Q: The target is a class II aldolase/adducin N-terminal domain-containing protein: MNVEYSINEIKRISSSMFKKNFFGVFHGSISARIEHNQFVINKKDAIFDGLSNDDLTLLYSKKDYRWNDASIDSDIHLNIYKNIGEAKYICYAMPPYLTAYSIDHVSIEPKDYFGFMKFDNIFVYDIKQFDDWYERAPSEIARFMIEKNTNVMVIKGYGVYVYERTAYDLAKTVALLENSCKLLYYAKSFN

The starting design is an 84-residue minibinder: SKEFEAELWVSKDDDGLYHVNLDAGDEVLRGQTKDIKEIPKIVKELLKKSDAKEAEVFVWDEEELLKLEEELKKIVKEILGKKR

Here is the predicted structure of the unmutated complex.
Amino acid sequence: MNVEYSINEIKRISSSMFKKNFFGVFHGSISARIEHNQFVINKKDAIFDGLSNDDLTLLYSKKDYRWNDASIDSDIHLNIYKNIGEAKYICYAMPPYLTAYSIDHVSIEPKDYFGFMKFDNIFVYDIKQFDDWYERAPSEIARFMIEKNTNVMVIKGYGVYVYERTAYDLAKTVALLENSCKLLYYAKSFN
Amino acid sequence: SKEFEAELWVSKDDDGLYHVNLDAGDEVLRGQTKDIKEIPKIVKELLKKSDAKEAEVFVWDEEELLKLEEELKKIVKEILGKKR
Repeated sequence: MNVEYSINEIKRISSSMFKKNFFGVFHGSISARIEHNQFVINKKDAIFDGLSNDDLTLLYSKKDYRWNDASIDSDIHLNIYKNIGEAKYICYAMPPYLTAYSIDHVSIEPKDYFGFMKFDNIFVYDIKQFDDWYERAPSEIARFMIEKNTNVMVIKGYGVYVYERTAYDLAKTVALLENSCKLLYYAKSFN
Repeated sequence: SKEFEAELWVSKDDDGLYHVNLDAGDEVLRGQTKDIKEIPKIVKELLKKSDAKEAEVFVWDEEELLKLEEELKKIVKEILGKKR
């Protein structure tokens, strides 16, 4: 598979996720593994609705000038790819219902049919202090995913990191979680 | 599936822990060690637990892991060759 194929997949899925409010104007990151130690990721300040080739950069495990313009999430994506060989696509998303639900809950138990069929109970990770998060995140996210044997890490008030084998499955996983949280919220409104 | 090629992946994390995973498609088998000398044993254990008939070997860009790559490829051929 070549880099052009992966770029086209990222562009297509990023636009879809943006339209569903899974990405904000400057909230999000999305990447694809090219080789074992290479990946393509969005640049800083990329707008996820309509990513161009100029909004993406190819990164190697050895850092060079391309890292200067890359997403602030690049080290997090690198560490997932480094330690989790089956990870082929990664995203960070901040879907509103999922993120809001994570503020006051220690776990997410989907009760709708599709969420229940896909997920059991999803632990909500509390980073406790944001001021050193980006220093800790590359190690903590990959370690959590490995130790919990999960491709999904929901972070209290921050959003979700997901890895999958396909770009389509990135969008599907985020959409299922978001819909589950949306329905949990609506269901509790009934009196 | 018959079409899936398994992947044996070896890396070292920021805490100095070595990770070995065998991605057989329908499952991923994992092992961990702080001792690089134990990696070949872990690789053998994972290969024997798996139904994989072939596996491609990937090692991360660490000098010590690159030196181990050829030994791991030989182990893969030996263990999986007996299954074919």

Where do they meet?

A: All structures and binding outcomes here are predictions, with no experimental measurements behind them. The binder's strands lie across target helices and loops. Binder W9, F58 and W60 cover the area around target H36 and K82, while binder S11 and K12 hydrogen-bond to that lysine. Salt bridges include binder D15, D23, R30 and E62 with target R143, R165, E86 and K82, respectively.

Q: What do the binder substitutions H19Y and G25K do?

A: Predicted binding is improved, and this becomes the baseline. On strand 2, tyrosine rests against target N83 and I146 as histidine did, and its larger ring may cover them better. Loop residue 25 keeps its backbone hydrogen bond to target R165, though lysine brings a like charge close. Neither substitution can be credited alone.

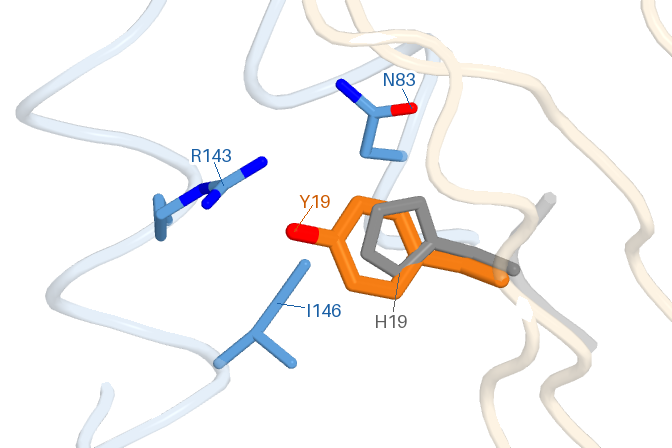
H19Y beside target N83, R143 and I146, with the old side chain gray, the new one orange and target residues blue. These views use one predicted model apiece and draw its polar contacts as dashes; only those that persist from model to model count as bonds in the text.

Q: How about S11M, K12R, F58Y and D61E?

A: Predicted affinity is much lower, so the baseline stays. Previously, S11 and K12 on strand 1 hydrogen-bonded to target K82, F58 touched target H36, and loop residue D61 bonded to target N37 and S61. The variant cannot be placed reliably. Methionine lacks serine's hydroxyl, which is one possible cause.

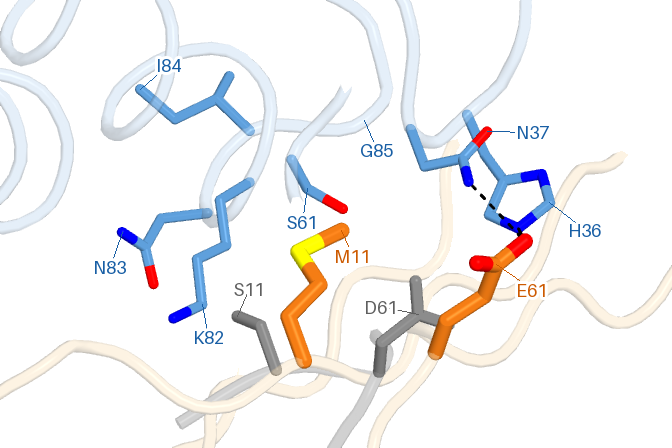
S11M and D61E with target N37, S61, K82 and N83.

Q: And D15E, L17I, Y19R and E62D?

A: Predicted binding is essentially unchanged, and none is kept. E15 preserves the salt bridge to target R143, while I17 loses a faint contact with it. R19 holds target I146 but leaves N83, and the shorter D62 no longer pairs with target K82. New packing of binder W60 against target H36 and Y81 may compensate.

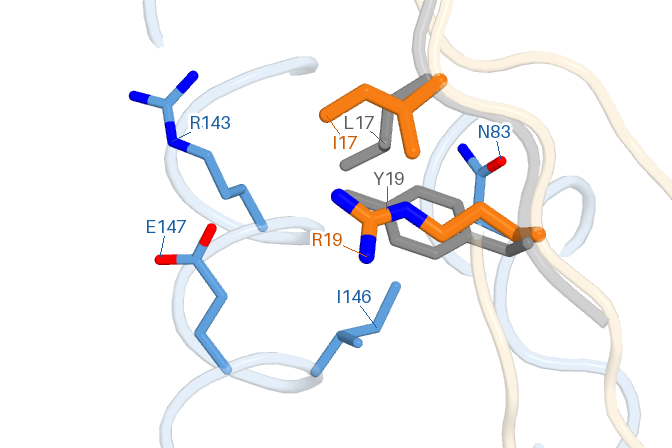
Y19R and L17I with target N83, R143, I146 and E147.

Q: What follows from N21G and K82R, at the binder's own position 82?

A: The predicted effect is positive, and both join the baseline. N21 on strand 2 only grazed target residues 83 to 86. Glycine makes no lasting contact, nor does either residue at binder position 82 in helix 2. Binder W9 leaves target H36, settles against N83 and I84, and hydrogen-bonds to the N83 backbone. Removing a neighboring side chain may give it room.

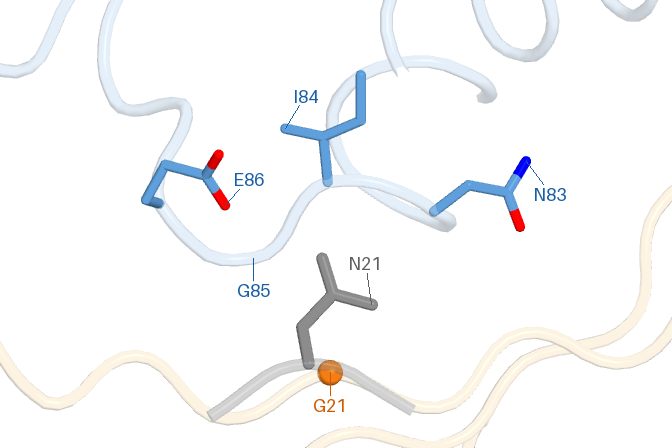
N21G with target N83, I84, G85 and E86.

Q: What about the loop substitutions F4I and D14K?

A: The predicted effect is neutral, so the baseline stands. F4 brushed target R165, and isoleucine has no stable partner. Position 14 trades a marginal contact with target N79 for one with P138. Both positions seem peripheral.

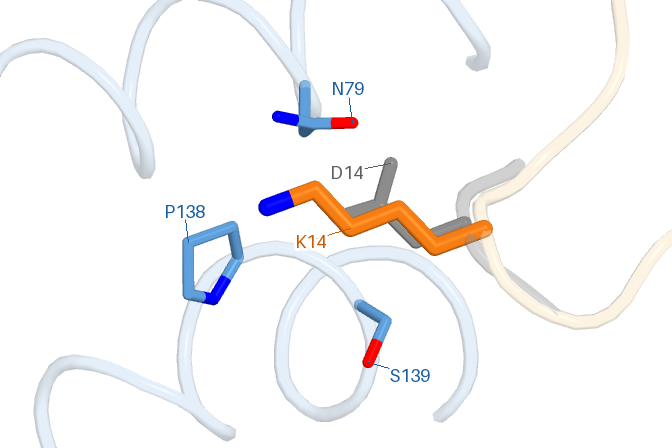
D14K with target N79, P138 and S139.

Q: How does the round with K25D and E56L go?

A: Predicted affinity is about the same, and neither is retained. Position 25 loses a glancing contact with target R165, as does position 56 on strand 4 with target H36. Binder D26 gains a salt bridge to target R165, perhaps offset by binder W9 losing its packing against target N83.

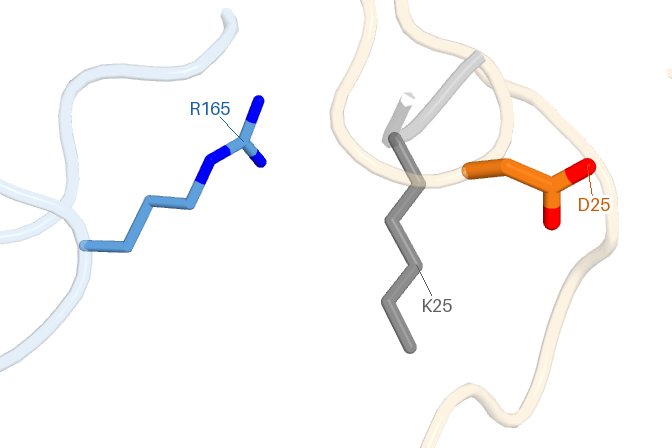
K25D with target R165.

Q: What happens with V28K and E62D?

A: Predicted binding is sharply reduced, and both are dropped. On strand 3, lysine keeps valine's packing against target E86 and adds a salt bridge. However, binder D23 now sits near that like-charged glutamate, D62 loses the bridge to target K82, and binder E7 loses one to target K88. The earlier neutral round also included E62D, which casts suspicion on V28K without isolating it.

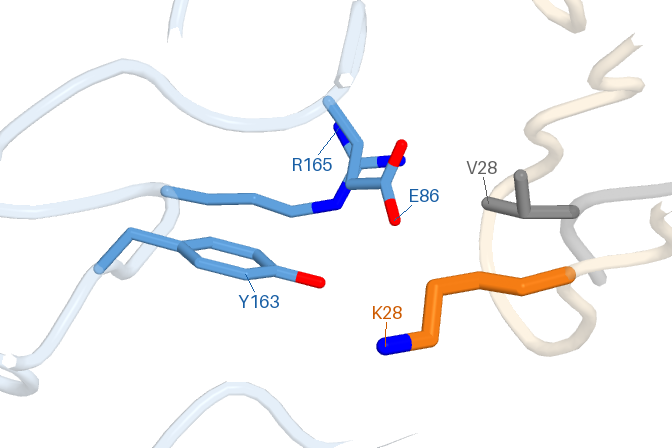
V28K with target E86, Y163 and R165.

Q: And K25E, R30F, W60L and D61W?

A: The predicted effect is strongly negative, leaving the baseline in place. K25 and D61 had little or no contact, but R30 on strand 3 paired with target E86, and W60 on strand 4 spanned target H36, N37, S61, L78 and K82. No dependable binding arrangement emerges, so blaming the lost charge and ring is an inference.

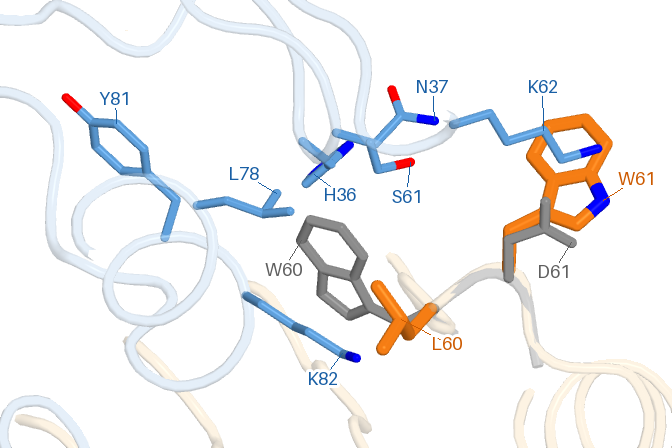
W60L and D61W laid onto the baseline's pose, near target H36, N37, S61, L78 and K82.

Q: What do S11A, K12Y, F58T and W60Q give?

A: Far lower predicted affinity, so none carries forward. In the baseline, S11 and K12 hydrogen-bond to target K82, and both rings lie against target H36 and N37. The variant's placement is uncertain, but removing a hydroxyl and two aromatic rings plausibly costs both polar bonds and packing.

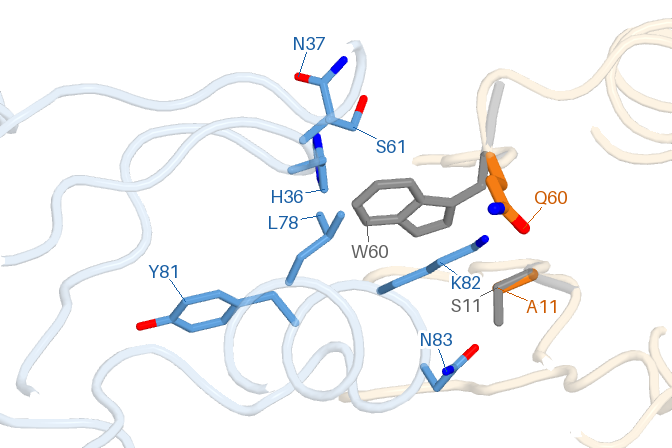
W60Q and S11A laid onto the baseline's pose, near target H36, L78, K82 and N83.

Q: How do S1G, L17I, F58Y and E64D fare?

A: Predicted affinity is higher, and all four enter the baseline. On strand 2, I17 packs against target R143, which leucine only skimmed. Y58 keeps the ring's contact with target H36 but loses N37. Binder W9 shifts from target N83 toward R33, H36 and the K82 backbone. Binder positions 1 and 64 remain off the interface. L17I and F58Y each appeared earlier without a gain, so accompanying substitutions seem to matter.

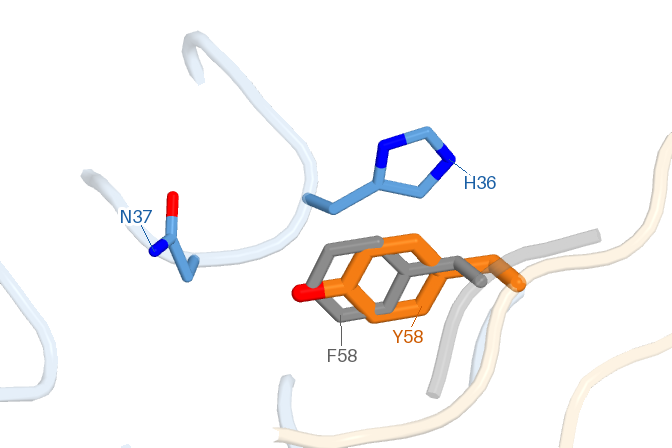
F58Y with target H36 and N37.

Q: What about V28S and Y58V?

A: Predicted binding is greatly reduced, and the baseline holds. Serine replaces valine's packing against target E86 with hydrogen bonds to E86 and R165, while binder D23 loses its salt bridge to that arginine. V58 still touches target H36, but without a ring. The new polar bonds apparently cannot repay these losses.

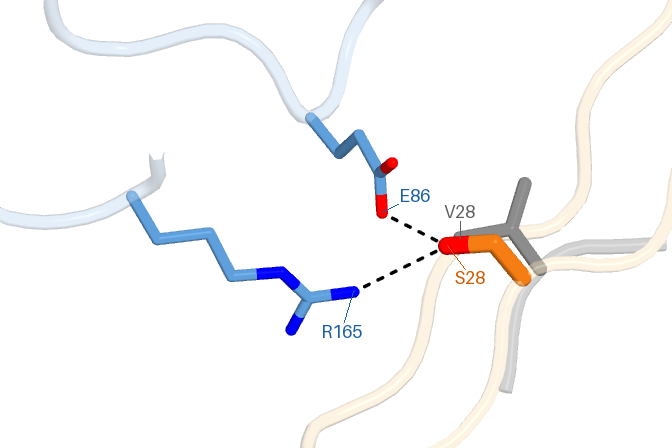
V28S with target E86 and R165.

Q: And the round with D15E, Y19F, K25G and W60F?

A: The predicted effect is negative, so these are set aside. E15 and F19 preserve their predecessors' contacts, but G25 loses the backbone bond to target R165. F60 keeps target S61 and K82 while giving up H36, N37 and L78, suggesting that the smaller ring covers this patch less well.

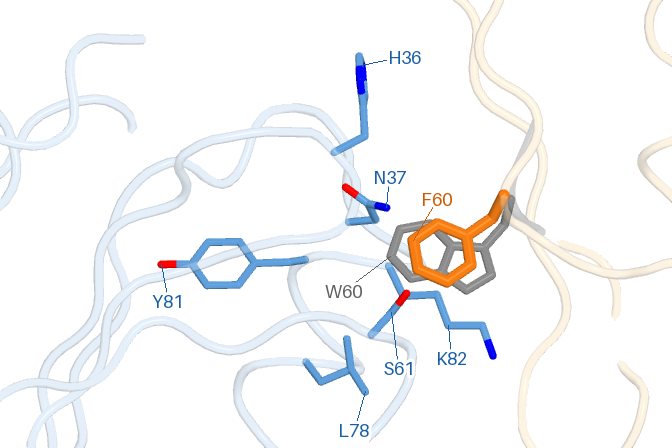
W60F with target H36, N37, S61, L78 and K82.

Q: What comes of D15Q and R30D?

A: Predicted affinity is far lower, and neither stays. D15 paired with target R143, while R30 paired with target E86 and hydrogen-bonded to Y163. The new contacts cannot be modelled with confidence. Glutamine removes one charge pair and aspartate would face another acid, so either could contribute.

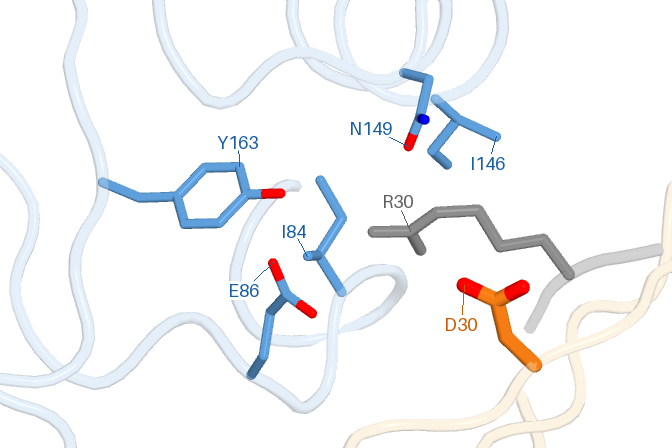
R30D with target I84, E86, I146, N149 and Y163.

Q: How about Y58E and W60F?

A: Predicted binding is reduced, and the pair is discarded. E58 still meets target H36, and F60 keeps most of tryptophan's partners but misses target L78. Both W60F variants lose that contact, consistent with a need for tryptophan's reach, though neither tests it alone.

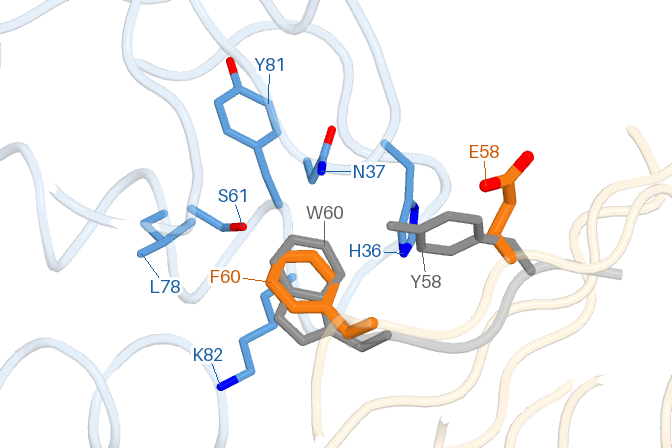
W60F and Y58E with target H36, N37, S61, L78 and K82.

Q: And D23Q with Y58L?

A: The predicted effect is negative, so the baseline remains. On strand 2, neutral glutamine still lies against target E86 but forfeits the salt bridge to R165. L58 retains contact with target H36, while binder W9 loses target R33 and H36. The missing charge or the missing ring could be responsible.

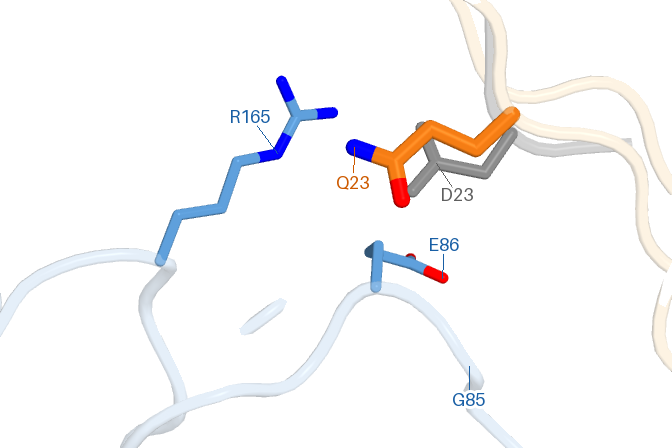
D23Q with target G85, E86 and R165.

Q: Which design is best overall?

A: The one carrying S1G, L17I, H19Y, N21G, G25K, F58Y, E64D and K82R. Its predicted binding is greatly improved over the start, and its interface is modelled with confidence.

Its sequence is: GKEFEAELWVSKDDDGIYYVGLDAKDEVLRGQTKDIKEIPKIVKELLKKSDAKEAEVYVWDEEDLLKLEEELKKIVKEILGRKR

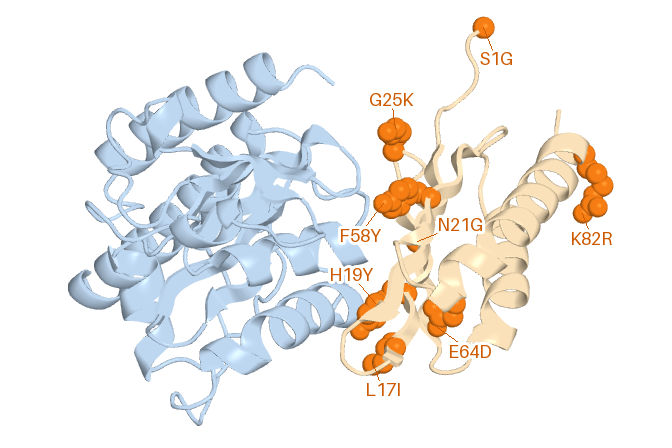
The final complex, with the target pale blue, the binder pale orange and side chains that differ from the start as orange spheres.

Q: What does this target want from a binder?

A: The predictions favor aromatic packing bordered by complementary charges, though grouped substitutions leave individual roles inferred. Around target H36 and K82, they favor binder W9, a ring at 58 and tryptophan at 60, supported by hydrogen bonds from S11 and the backbone at 12. Binder I17, Y19 and V28 supply packing against target R143, I146 and E86, respectively, and glycine suits position 21. Acids at binder 15 and 23 match target R143 and R165, while arginine at 30 matches target E86.

They argue against shrinking the rings at 58 and 60, removing those charge pairs, or replacing V28 with lysine or serine, even when a new polar contact appears.